Biochemist: The target is the cation tolerance protein CutA from unclassified Candidatus Bathyarchaeota.

Target sequence: MKKTTDSRKLSIIVLVTCPDKESANKIASSLIEKKLAACVNTINNVESIFRWKGKIEKSSENLLIIKSKKRLLKKLIADVQQNHPYQLPEILALPIIGGSKAYIDWLNDETQNMI

Starting nanobody, numbered sequentially: EVQLVESGGGVVQPGGSLRLSCAASGFTFSNYVMSWVRQAPGKGPEWVSAINRGGTFTYYADSVKGRFTISRDNSKNTLYLQMNSLRPEDTALYYCAKDFLFKGKRTFEISSQGTLVTVSS

All structures and effects on binding are computed rather than measured.

What happens with the nanobody substitutions N31T and N52Y?

Structural biologist: Asn31's backbone hydrogen-bonds to target Gln87, while Asn52 grazes the target from Gln82 to Pro85. Predicted affinity falls. Thr31 keeps the bond and Tyr52 rests against target Asn83, His84 and Pro85, but binder Tyr59 loses Pro85, which may reflect crowding.

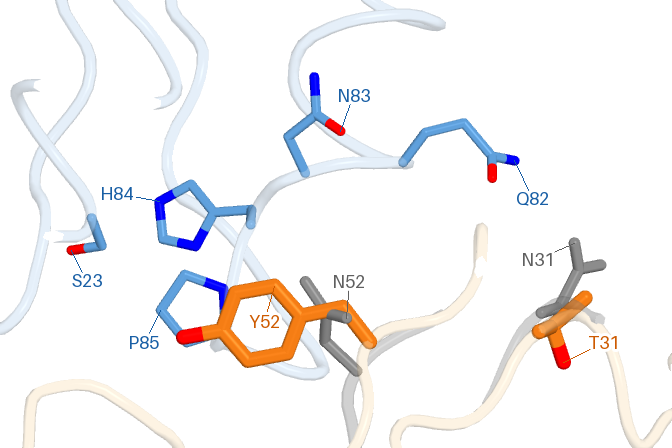
N31T and N52Y, with old side chains in gray, new ones in orange and target residues, including Asn83, His84 and Pro85, in blue. Dashes in these pictures mark polar contacts in a single prediction; the text counts only contacts that most of the models share.

Biochemist: What about N31Q with G54F?

Structural biologist: Both original residues bond through their backbones, Asn31 to target Gln87 and Gly54 to target Gln82. Predicted affinity hardly moves, so the parent stays. Gln31 keeps its bond, and Phe54 lies against target Gln81 and Gln82. That packing may be offset by hydrogen bonds lost at binder positions 53, 54 and 56.

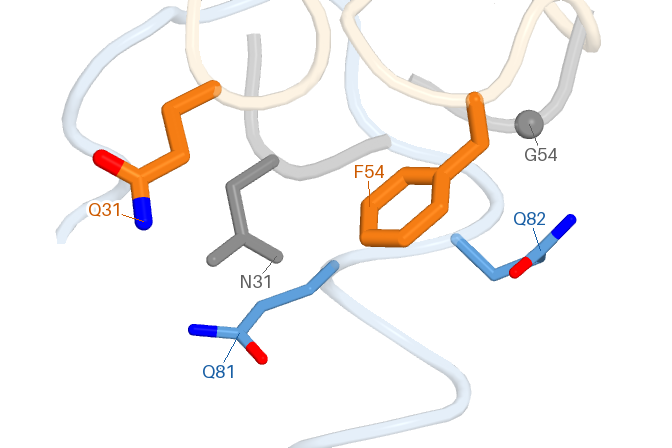
N31Q and G54F, with target Gln81 and Gln82.

Biochemist: And Y32W with V33I?

Structural biologist: Tyr32 and Val33 both lean on target Gln87, which also bonds to Val33's backbone. Predicted affinity rises, and this candidate becomes the parent. Those contacts persist, and Ile33 also reaches target Pro85 and Tyr86. Its extra carbon plausibly fills space along this loop, though either substitution could be responsible.

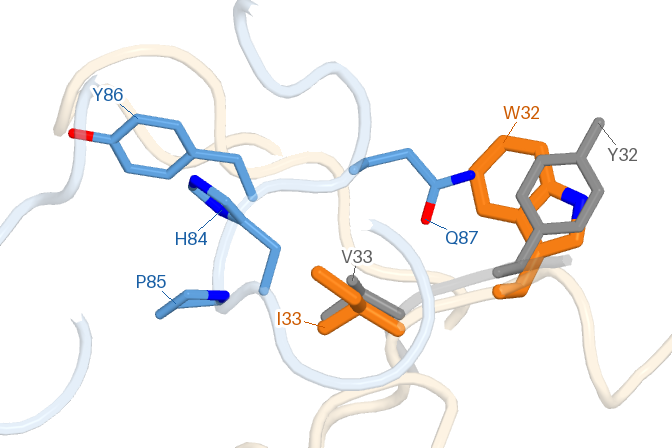
Y32W and V33I beside the target loop from His84 to Gln87.

Biochemist: How do L101E and K105P fare?

Structural biologist: Leu101 touches target Tyr86 and pairs backbones with Gln87. Lys105 lies across target Phe50 and Trp52, forms a salt bridge with Glu57 and bonds to Lys58's backbone. Here predicted affinity falls. Glu101 retains leucine's contacts, while Pro105 gains a backbone bond to Trp52 but loses the aromatic packing, salt bridge and Lys58 bond. Those losses or the new negative charge could explain it.

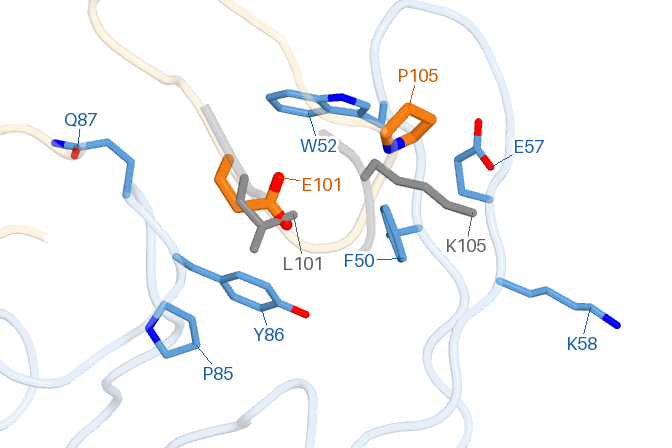
L101E and K105P, with target Phe50, Trp52, Glu57 and Tyr86.

Biochemist: What do W32Y and F102H do?

Structural biologist: Trp32 rests on target Gln87, and Phe102 sits among target Phe50, Trp52 and Leu88. Predicted affinity falls sharply. Tyr32 only brushes Gln87, and His102 bonds to Leu88's backbone but packs against Trp52 alone. Reduced packing at both sites is a likely cause.

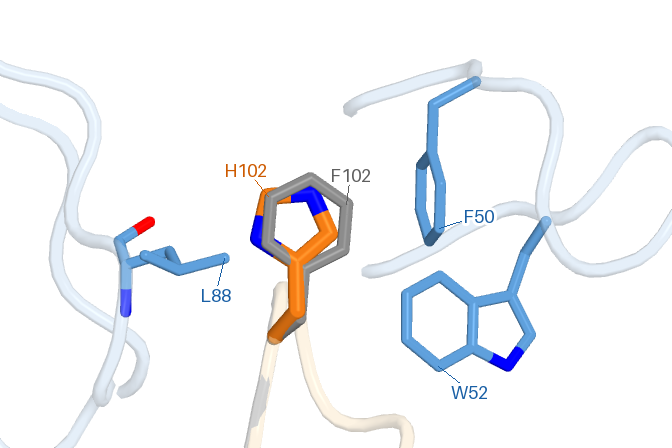
F102H among target Phe50, Trp52 and Leu88.

Biochemist: And Y59L alone?

Structural biologist: Tyr59 contacts target Pro85. Predicted affinity is essentially unchanged, and the parent is kept. Leu59 finds no lasting partner, but binder Phe57 picks up Pro85, perhaps compensating.

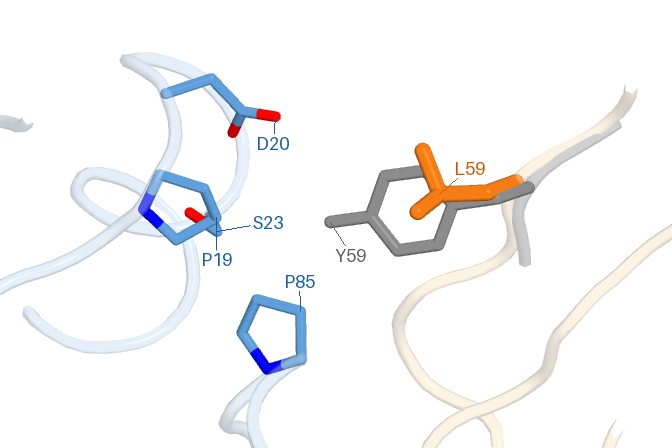
Y59L, with target Pro19, Asp20, Ser23 and Pro85.

Biochemist: What about I33F with T56I?

Structural biologist: Ile33 fits against the target from Pro85 to Gln87, while Thr56 touches target Lys26 and hydrogen-bonds to Asn83. There is a large fall in predicted affinity. The nanobody cannot be placed reliably, so contacts offer no explanation. Phenylalanine may be too bulky, and isoleucine lacks threonine's hydroxyl.

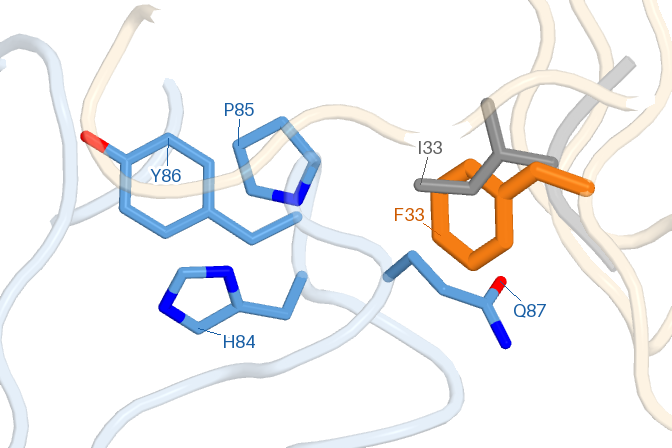
I33F, with target His84, Pro85, Tyr86 and Gln87.

Biochemist: How about F102W and T107Q?

Structural biologist: Phe102 occupies the target's Phe50, Trp52 and Leu88 patch, and Thr107 skims target Trp52 and Lys53. Predicted affinity falls. Trp102 keeps the patch and bonds to Leu88's backbone, and Gln107 meets Trp52. However, binder Ile33, Asn52 and Lys103 each lose an interaction, suggesting that the added bulk shifts the fit.

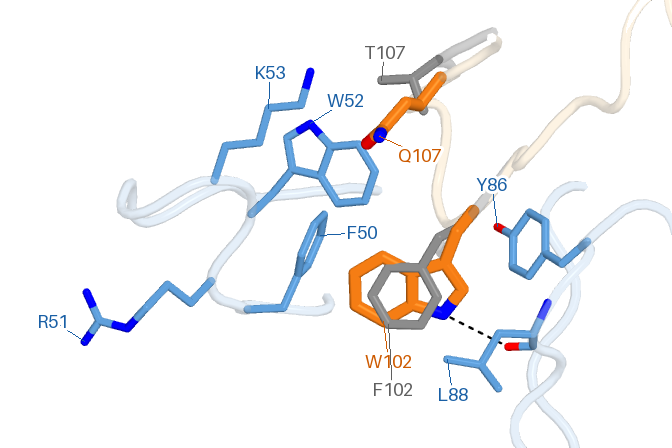
F102W and T107Q, with target Phe50, Trp52, Lys53 and Leu88.

Biochemist: And F57K with K105T?

Structural biologist: Phe57 lies on a target helix at Glu22, Ser23 and Lys26, and Lys105 engages target Phe50, Trp52, Glu57 and Lys58. Predicted affinity falls steeply. No trustworthy arrangement emerges, leaving the cause open, though Lys57 might be repelled by target Lys26.

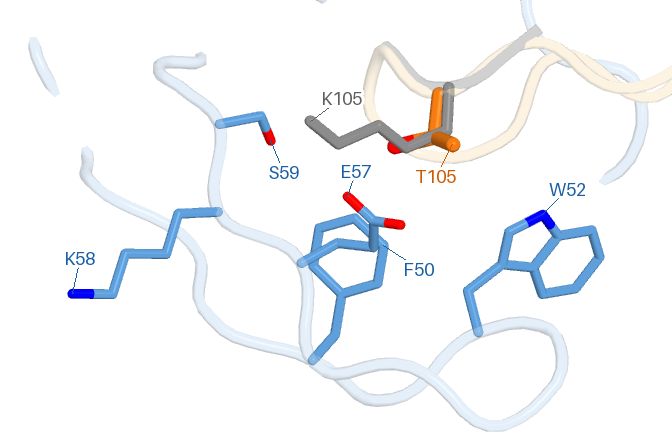
K105T, with target Phe50, Trp52, Glu57 and Lys58.

Biochemist: What comes of Y59V and L101R?

Structural biologist: Tyr59 touches target Pro85, while Leu101 contacts target Tyr86 and Gln87. Predicted affinity rises, making this the new parent. Arg101 keeps leucine's contacts, reaches target Pro19 and adds a backbone bond to Leu88. Val59 yields Pro85 to binder Phe57. Since Y59L is neutral, arginine's extra contacts are a plausible explanation, but no candidate isolates them.

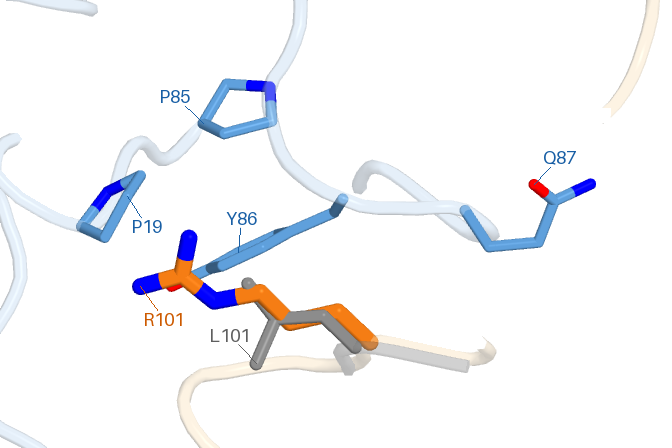
L101R beside target Pro19, Pro85, Tyr86 and Gln87.

Biochemist: What about F102H with K103R?

Structural biologist: Phe102 covers the hydrophobic patch. Lys103 forms salt bridges with target Glu61 and Glu90, touches Phe50 and bonds to Thr17 and Ser59. With this pair, predicted affinity falls. His102 keeps the patch and Arg103 the salt bridges, so the contacts explain little, although backbone bonds to target Ser59 and Tyr86 disappear. Burying the more polar histidine may be costly.

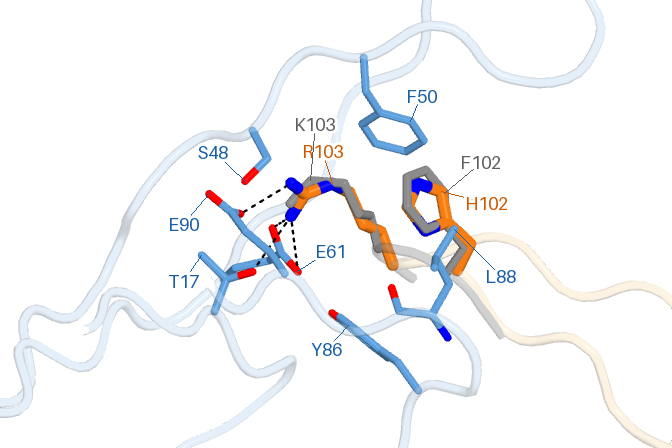
F102H and K103R, with target Phe50, Glu61, Leu88 and Glu90.

Biochemist: And F100L with G104I?

Structural biologist: Phe100 spans target Trp52, Gln87 and Leu88, and Gly104's backbone bonds to target Tyr86. Predicted affinity falls. Leu100 no longer reaches Trp52, Ile104 trades the bond for contact with target Ser59, and binder Lys103 and Lys105 shed contacts. A smaller side chain at 100 and a branched one at 104 may unsettle this loop.

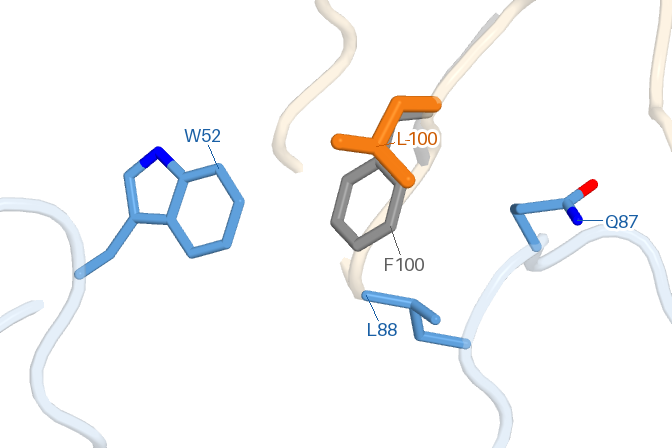
F100L, with target Trp52, Gln87 and Leu88.

Biochemist: How do R101G and F102H fare?

Structural biologist: Arg101 rests against target Pro19 and Tyr86, and Phe102 against the hydrophobic patch. Predicted affinity falls a long way. His102 still covers the patch, but Gly101 retains only backbone bonds, and binder Phe100 loses target Trp52 and Gln87. Glycine probably loosens the loop, adding to any cost of histidine.

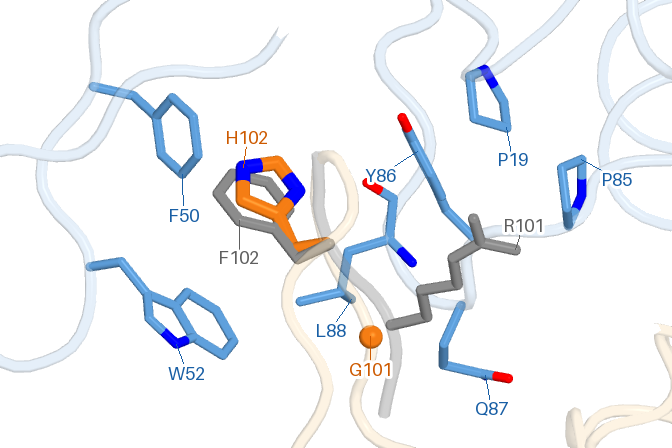
R101G and F102H, with target Pro19, Phe50, Trp52 and Tyr86.

Biochemist: What about W32H and G54Y?

Structural biologist: Trp32 presses on target Gln87, and Gly54 pairs backbones with target Gln82. The fall in predicted affinity is large. His32 scarcely reaches Gln87, and Tyr54 swaps the backbone bond for packing against target Gln81 and Gln82. The G54F candidate tolerates a similar swap, so suspicion leans toward losing tryptophan.

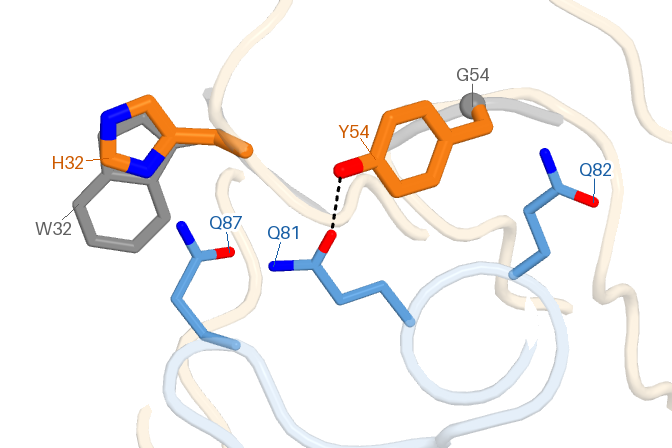
W32H and G54Y, with target Gln81, Gln82 and Gln87 and the old binder laid onto the new pose.

Biochemist: And G104N alone?

Structural biologist: Gly104 offers just its backbone bond to target Tyr86. Predicted affinity rises, and the substitution is carried forward. Asn104 instead bonds to target Lys58's backbone and touches Ser59, while binder Lys103 gains Tyr86. A small amide seems suited to this strand, supplying a hydrogen bond that isoleucine's side chain cannot.

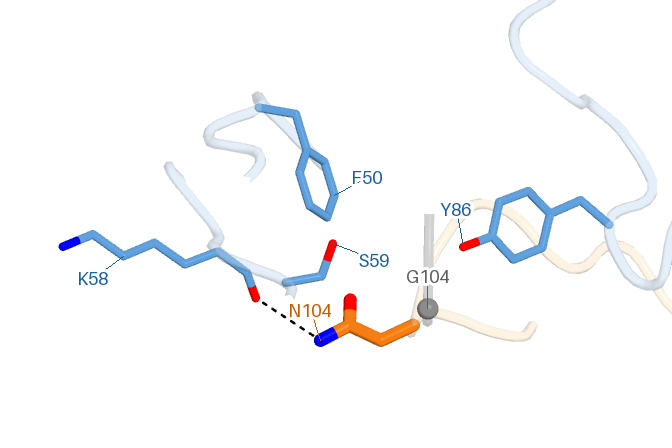
G104N, with target Phe50, Lys58, Ser59 and Tyr86.

Biochemist: What does K105V do?

Structural biologist: Lys105 lies along target Phe50 and Trp52 and pairs its charge with Glu57. Predicted affinity holds about level, so the parent stays. Val105 touches Trp52 and Glu57 without the salt bridge, suggesting that the charge adds little here.

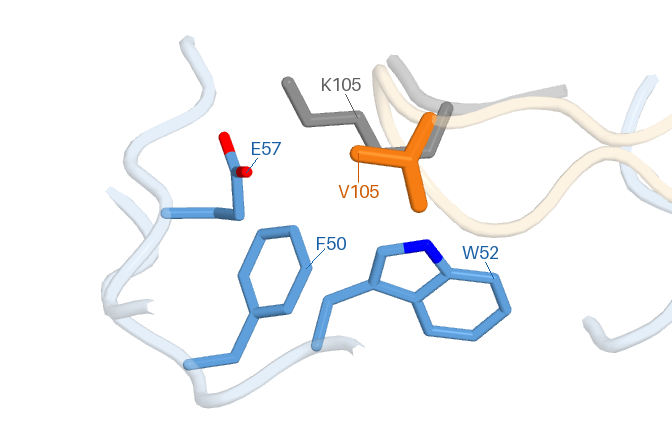
K105V beside target Phe50, Trp52 and Glu57.

Biochemist: Which design is best overall?

Structural biologist: The one carrying Y32W, V33I, Y59V, L101R and G104N. Its predicted affinity is far above the starting design's, and its interface is modelled with confidence.

Final sequence: EVQLVESGGGVVQPGGSLRLSCAASGFTFSNWIMSWVRQAPGKGPEWVSAINRGGTFTVYADSVKGRFTISRDNSKNTLYLQMNSLRPEDTALYYCAKDFRFKNKRTFEISSQGTLVTVSS

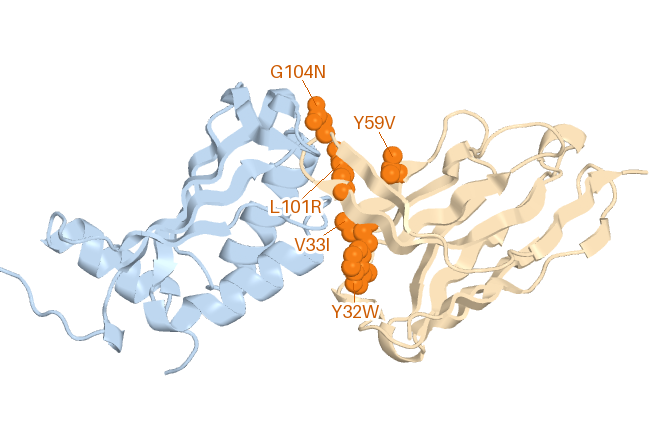
The whole final complex, with the target pale blue, the binder pale orange and side chains that differ from the start as orange spheres.

Biochemist: What does this target want from a binder?

Structural biologist: The predictions favor close packing on the target loop from Pro85 to Leu88, with tryptophan at binder position 32, isoleucine at 33 and a long arginine at 101, anchored by backbone hydrogen bonds. They favor phenylalanines at 100 and 102 against the target's Phe50, Trp52 and Leu88 patch, lysine at 103 facing target Glu61 and Glu90, and a small hydrogen-bonding side chain at 104. Binder Thr56 and Phe57 cover the helix around target Ser23 and Lys26, while 59 tolerates smaller aliphatic residues and 105 accepts valine.

They disfavor candidates with histidine or tryptophan at 102, glycine or glutamate at 101, smaller rings at 32, or aromatic bulk at 33 or 52. These cautions come from paired substitutions, so each residue's share remains uncertain.